# Substitutions in a minibinder against N-(5'-phosphoribosyl)anthranilate isomerase

The target is N-(5'-phosphoribosyl)anthranilate isomerase from Bacillales.

Target sequence: MTQAKICGITTPEALRRAAELRVDYIGLVFAPSKRRVEPEEAGALIAELRGLRAAASEPETADGGSAPQRSSAKPQVVGVFVDPTMDELDRALAAAPLDVVQLHGQESPEFCRAVRERFGVRVFKASSIREDGSGLDADSGGDLQANHAERAEAIAEAYAGAADALLIDTHDPLYGGGSGRTFNWEIIPLYRDAARARGLKLFVAGGLTPDNAGELIRQYAPDGVDVSSGVETDGLKDLHKMTLFAERVALS

Starting binder sequence: SEKYSSPAAQAFARENAEYLLRYAKRNGLLNRIIDIVLGDESGLSYEEAKEVLVRYMFYTFGNDPDDREWFEAVAEILLELLEEEKKKR

Co-folded model of the target and the binder:
């Protein structure tokens, strides 16, 4: 089953909707972004989430269904950082007790291990993907599939034992214009298979919406999908789009 | 841009620009960025310098199609901060 992540939560209203929907993850962004939260703001959101989960943990009757510990623990909280120092993480996690640290910069496997060991959190390691050839891969020549196969093996090998998941971020907003198209989805199995072979889950982000997530999941079966702007209207989380996204992921 | 012109949005954009300045200093990028966008030999117009900073932010932090207008607002403030840093050199 593909897991659902909704990133860029900044308000109690969006938090409550994500909790009602039982998405697997919410993301709080600590790096520069219009969705950035201060550690204390994140802590307040997490405290409210814990209250909502405690209220929802009332046992179901045995005949009516399931009360697995995992569904009562949803959503898990992901903090998103770019090249943080350990001191920055210390301060953030003191105020905001995260379940996952997502590292979206140039963090080494050794840094990922250090974060897991120091805080007892899971680590998602993100890697940005460019399709149009404008990055370093533009000079490597011709076959984008072969280049991605090599990159997928290298990244998965490097972060094996260091992270719990890889996240490929497939949108380059400098080159995509208004289309929402970010990369050829056919590369997803290369990253998925390389990751799974080494005990890593694979999440896919970038350009996802309620309208396209189902097709991606059905065709490529990632371990998770991550949405941010695809469930927003006018720069704010749109509660109806969040519901649609969660439903489309669940039905896929 | 007009979307982020309110005093509250500008204050938030400034906090983001100040974080980016500290990030550039910490990573040894400050003088290189100043030379590229504000150097006498750059030849960049204001809008071209802003575009370089938007791309820097997307390379480092942003990957969401809605973020471009936000990063343009941040880049305007970051250029002011970089001009202040250049004067200190």

All structures, and all gains, losses and neutral effects, are computed rather than measured.

## Binder helix 1 at target P32

For the Y19H variant, the predicted strength of binding shrinks sharply. Binder Y19 rests against P32 in a target loop, whereas the histidine variant cannot be placed reliably on the target. A smaller, more polar ring probably covers the proline less well. The starting sequence remains the working design.

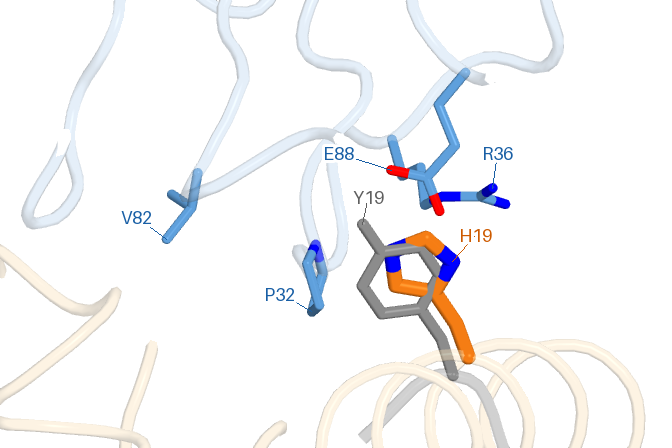
Y19H is shown with target P32, R36, V82 and E88, with the old side chain gray, the new one orange and target residues blue. Here and below, any dashes link polar atoms that lie close in one sampled model; the description keeps to bonds found in a majority of the models.

Relative to the working design, L20R greatly weakens the modelled association with the target. Binder L20 also lies against target P32, and with arginine no dependable binding arrangement emerges. A long, charged side chain is likely a poor match for this nonpolar contact, and leucine stays.

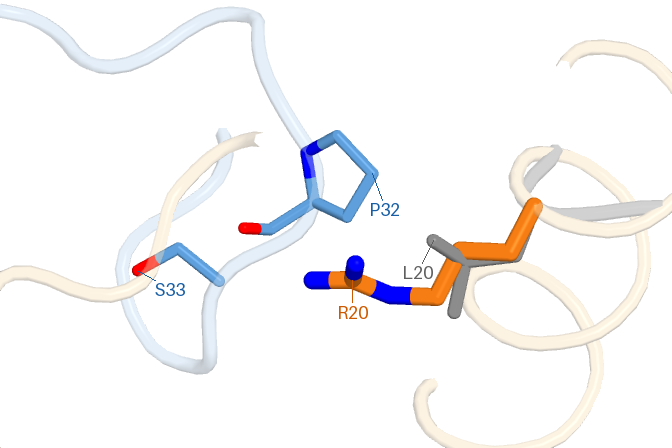
L20R is shown near target P32 and S33, with the variant laid onto the earlier design's pose.

## Binder helix 3 at target P173 and L174

F58M seems to enhance predicted affinity. Binder F58 packs against target loop residues P173 and L174, while methionine holds no consistent contact in this variant. In the binder loop after helix 3, N63 gains packing against target H171, and D64 loses its packing against target S229. These shifts do not clearly explain the gain. F58M enters the working design.

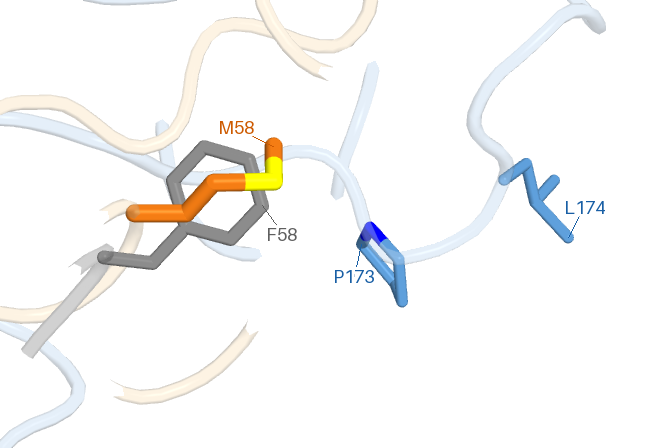
F58M is shown beside target P173 and L174.

## The target's P32–E38 loop and neighboring surfaces

In the variant combining E15S and W70F, predicted recognition of the target is improved over the working design. In binder helix 1, E15 sits near the like charge of target E38. Serine removes that pairing and hydrogen bonds to target E38 and R36, also engaging R36 through its backbone. In binder helix 4, F70 lies against target S33 and K34, as tryptophan did. Exchanging repulsion for hydrogen bonds is a plausible benefit, but neither substitution is tested alone. Both are carried forward.

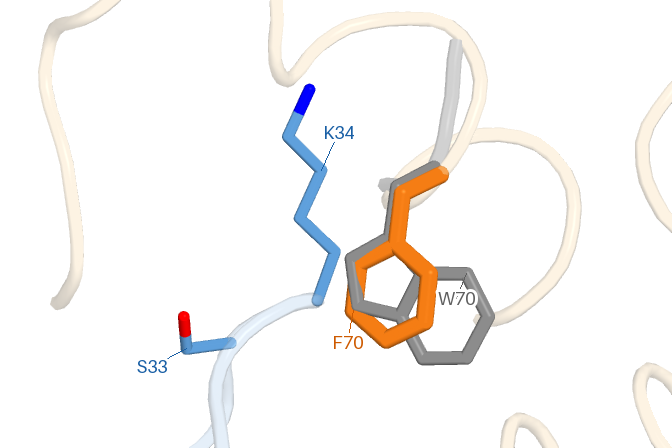
W70F is shown beside target S33 and K34.

Computationally, the binder carrying D67Y binds unfavorably compared with the working design. D67, in binder helix 4, forms salt bridges with target K34 and R35. Tyrosine packs against both and hydrogen bonds to R35, but these contacts apparently cannot replace a negative charge beside basic residues. Binder N63 also loses its packing against target H171. The substitution is not kept.

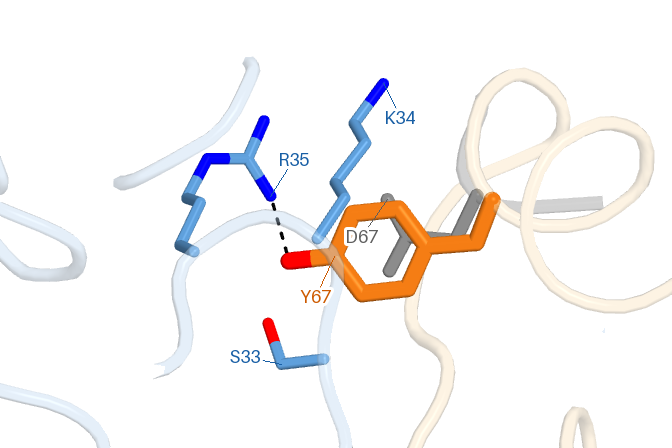
D67Y is shown with target S33, K34 and R35.

For the variant combining Y19F and R26T, both in binder helix 1, the computed strength of binding shrinks. In the working design, Y19 packs against target P32, R36 and E88 and hydrogen bonds to E88. Phenylalanine lacks the hydroxyl and retains only P32 and R36. Binder R26 forms a salt bridge with the same E88, hydrogen bonds to the backbone of target D83 and lies against target T85, whereas threonine only grazes T85.

Elsewhere, binder D64 gains a salt bridge with target R35, while binder S15, N63 and D66 lose contacts. Releasing target E88 may contribute to the decline, although the effects of the two substitutions cannot be separated. Neither is kept.

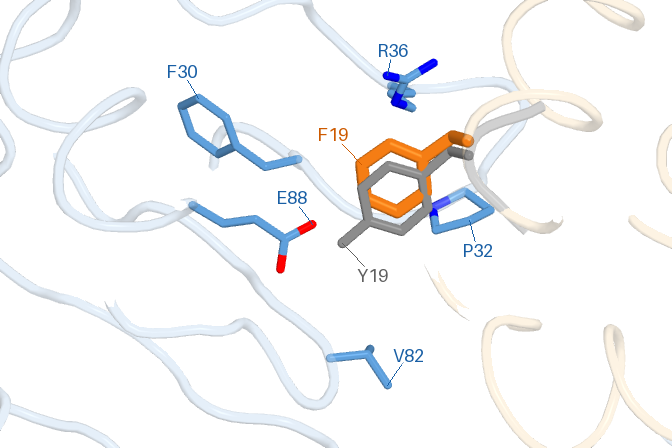
Y19F is shown with target F30, P32, R36, V82 and E88.

Relative to the working design, D67E strengthens the predicted association with the target. Glutamate keeps the salt bridge to target R35 and gives up the one to K34. It adds hydrogen bonds to target S33 and the K34 backbone, and packs against S33. Neighboring binder D66 now forms salt bridges with both basic residues, though it also approaches the like charge of target E232. The extra methylene probably lets the carboxylate engage more of the loop. D67E joins the working design.

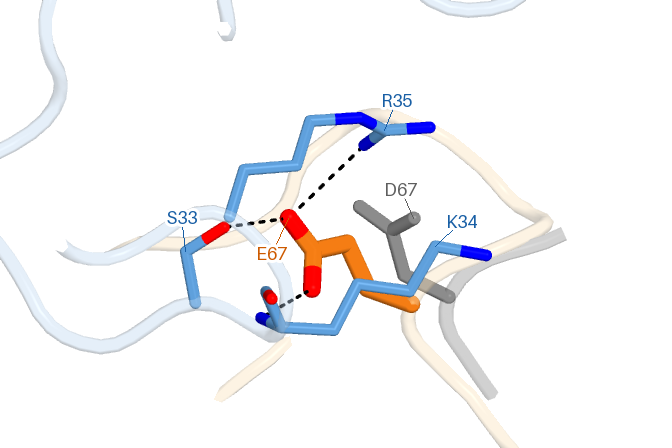
D67E is shown with target S33, K34 and R35.

Together, F12P and T60R seem to diminish predicted affinity. F12, in binder helix 1, lies against target K34 and R36, while proline makes no lasting contact and may distort the helix. In binder helix 3, T60 only brushes target V82, and arginine adds a salt bridge with target D83.

Nearby, binder Y23 shifts its hydrogen bond to the D83 backbone, and binder R26 loses its packing against target T85 and nears the like charge of target R91. Binder N63 also loses its packing against target H171. The new salt bridge apparently fails to offset these changes, but neither substitution can be blamed alone. Both are dropped.

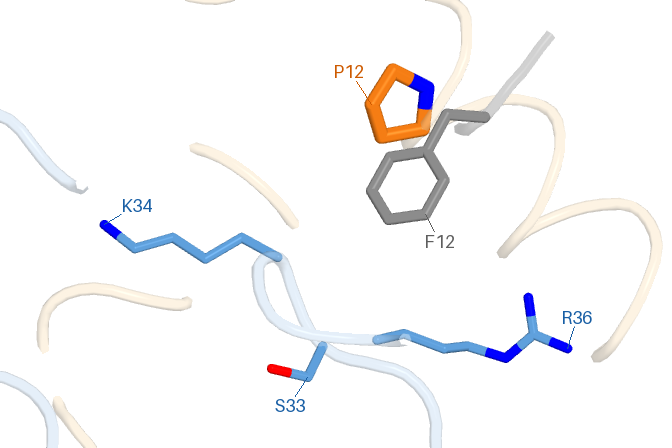
F12P is shown with target S33, K34 and R36.

In the variant combining Y19E and E67R, modelled recognition of the target is far poorer than in the working design. No reliable complex emerges, so the explanation rests on the old contacts. Y19E removes the ring that covers target P32 and puts an acid near target E88. E67R puts a positive charge where the binder paired with target R35. Either mismatch could be damaging, and neither substitution is kept.

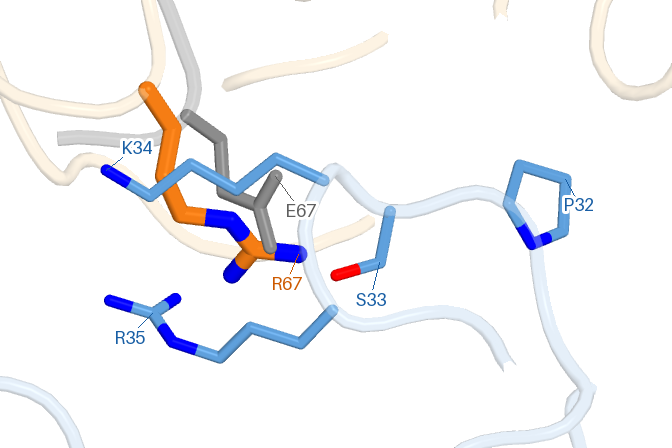
E67R is shown near target P32, S33, K34 and R35, with the variant laid onto the earlier design's pose.

## Binder helices 3 and 4 and the loop between them

Computationally, the binder carrying N63W and F70Q binds very unfavorably compared with the working design. Binder loop residue N63 hydrogen bonds to target D169 and packs against H171, while binder F70 covers target S33 and K34. With both replaced, the binder's placement is uncertain. Tryptophan may be too bulky for the loop's surroundings, and glutamine lacks an aromatic packing surface. The pair is set aside.

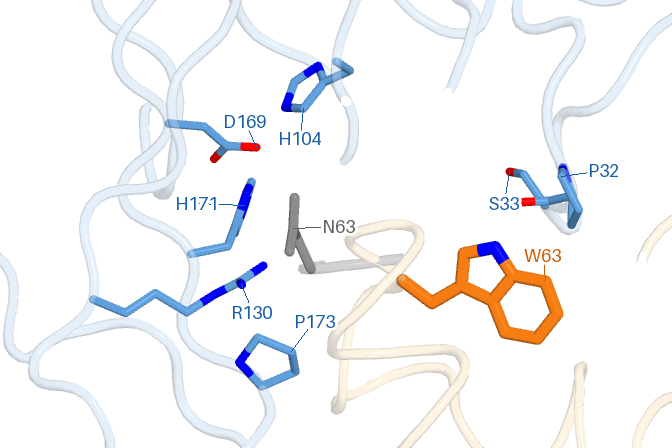
N63W is shown near target H104, R130, D169 and H171, with the variant laid onto the earlier design's pose.

For the Y59E variant, the predicted strength of binding persists at about the same level. Y59, in binder helix 3, packs against target R130 and L174 and hydrogen bonds to R130 through its backbone. Glutamate maintains no regular contact. Binder N63 and D64 stop packing against target H171, although N63 gains a backbone hydrogen bond to it. The tyrosine's contacts thus appear dispensable or compensated. With no gain, the working design keeps Y59.

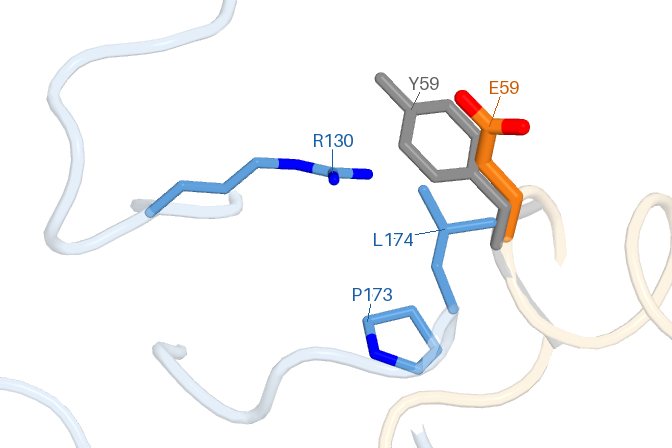
Y59E is shown with target R130, P173 and L174.

Relative to the working design, N63L does not appreciably alter the computed association with the target. Leucine trades the asparagine's contacts with target D169 and H171 for packing against target V29 and H104. Binder D64 and D66 lose contacts, and binder K3 approaches the like charge of target K34. Nonpolar packing from a medium-sized side chain may make up for the lost hydrogen bonding. N63 is retained.

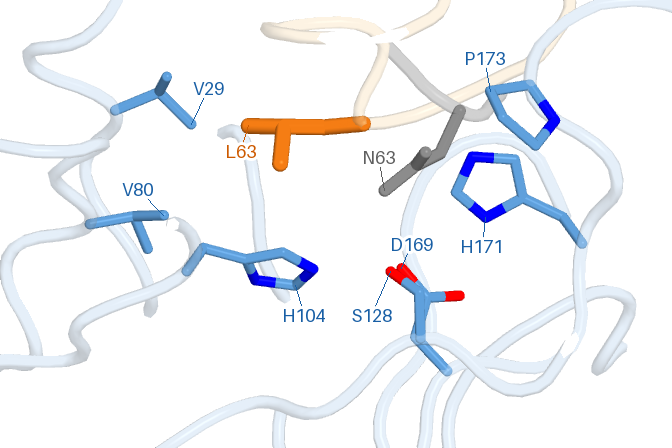
N63L is shown with target residues including V29, H104, D169 and H171.

T60Y seems to leave predicted affinity essentially intact. Like threonine, tyrosine at this helix 3 position only skims target V82, so the larger ring probably adds little to the interface. Small rearrangements elsewhere, including a shift in the packing of binder N63 from target H171 to H104, have no evident net effect. T60 stays.

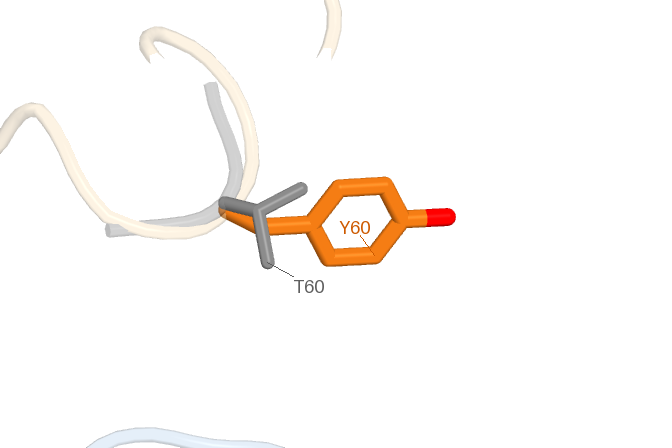
T60Y is shown with no target residue close enough to be drawn.

In the F70Q variant, predicted recognition of the target is poorer than in the working design. Phenylalanine lies against target S33 and K34, whereas glutamine reaches only K34. Binder D66 loses its backbone hydrogen bond to K34, and new contacts from binder N16 and E67 apparently do not compensate. An aromatic face, which tryptophan also supplies, seems better suited to this loop. The decline is smaller than with N63W included, suggesting that N63W adds a penalty in that pair. F70 is retained.

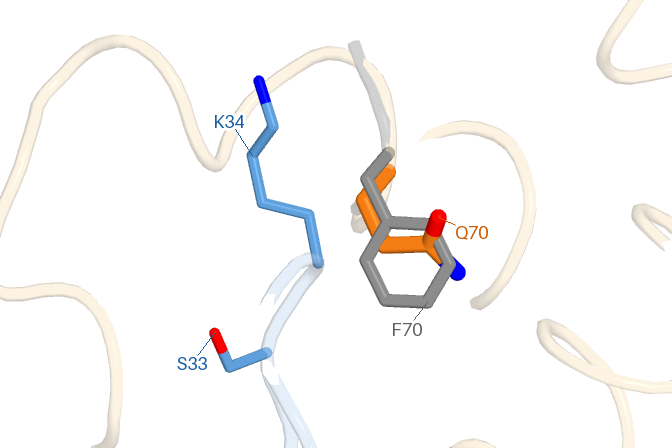
F70Q is shown beside target S33 and K34.

## Contacts with target T85 and L174

Computationally, the binder carrying R26Y and R55Y binds comparably to the working design. In binder helix 1, Y26 still packs against target T85 but lacks the arginine's bonds to target E88 and the D83 backbone. In binder helix 3, Y55 rests on target L174 as arginine did, and binder P65 gains contact with target G176. Preserved packing may matter more than charge at these positions, although opposing effects could cancel. Neither substitution is adopted.

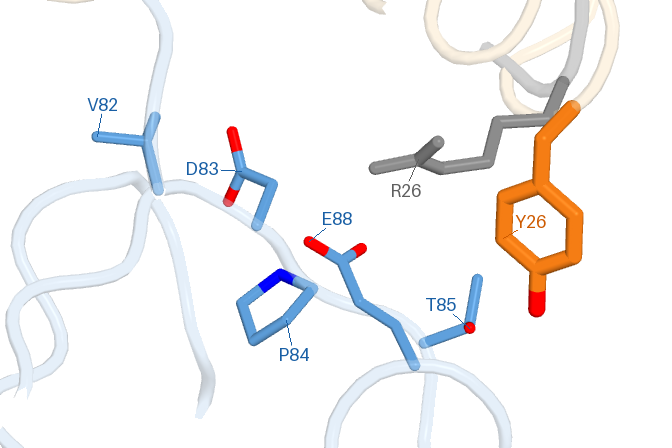
R26Y is shown with target V82, D83, P84, T85 and E88.

## The interface as a whole

The best design overall carries E15S, F58M, D67E and W70F. It is predicted to bind far better than the starting design, and its interface is modelled with confidence.

Final binder sequence: SEKYSSPAAQAFARSNAEYLLRYAKRNGLLNRIIDIVLGDESGLSYEEAKEVLVRYMMYTFGNDPDEREFFEAVAEILLELLEEEKKKR

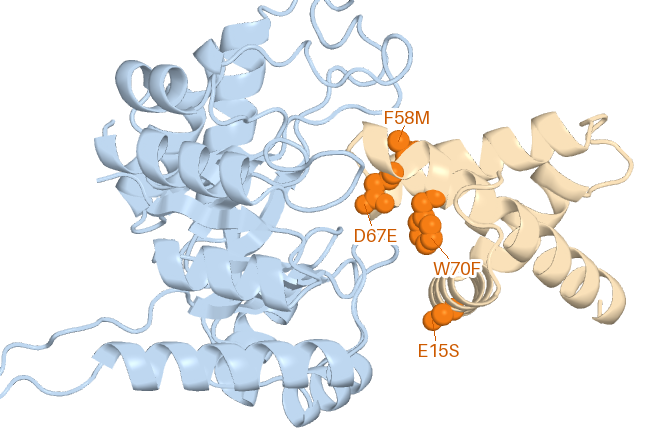
The final complex is shown with the target pale blue, the binder pale orange and the side chains that differ from the start as orange spheres.

The predictions favor a binder that covers the target's P32–E38 loop with nonpolar side chains and complements its charges. Binder positions 19 and 20 are especially sensitive: tyrosine at 19 covers target P32 and hydrogen bonds to E88, and leucine at 20 adds packing on P32. Binder F61 and F71 also contact that proline, though neither is varied. An aromatic ring at binder position 70, and probably at 12, suits the surface around target K34. Position 67 favors an acid facing target R35, with glutamate preferred to aspartate. A small, neutral hydrogen-bonding residue at 15 appears to suit target R36 and E38, on evidence from a paired substitution.

Away from that loop, the predictions favor methionine over phenylalanine at binder position 58, which touches target P173 in the final complex. They tolerate Y59E, T60Y, N63L and the pairing of R26Y with R55Y, without rewarding them. They argue against histidine at 19, arginine at 20, loss of the acid at 67 and glutamine at 70. With less certainty, since the evidence comes from paired substitutions, they also disfavor proline at 12, phenylalanine or glutamate at 19, threonine at 26 and tryptophan at 63.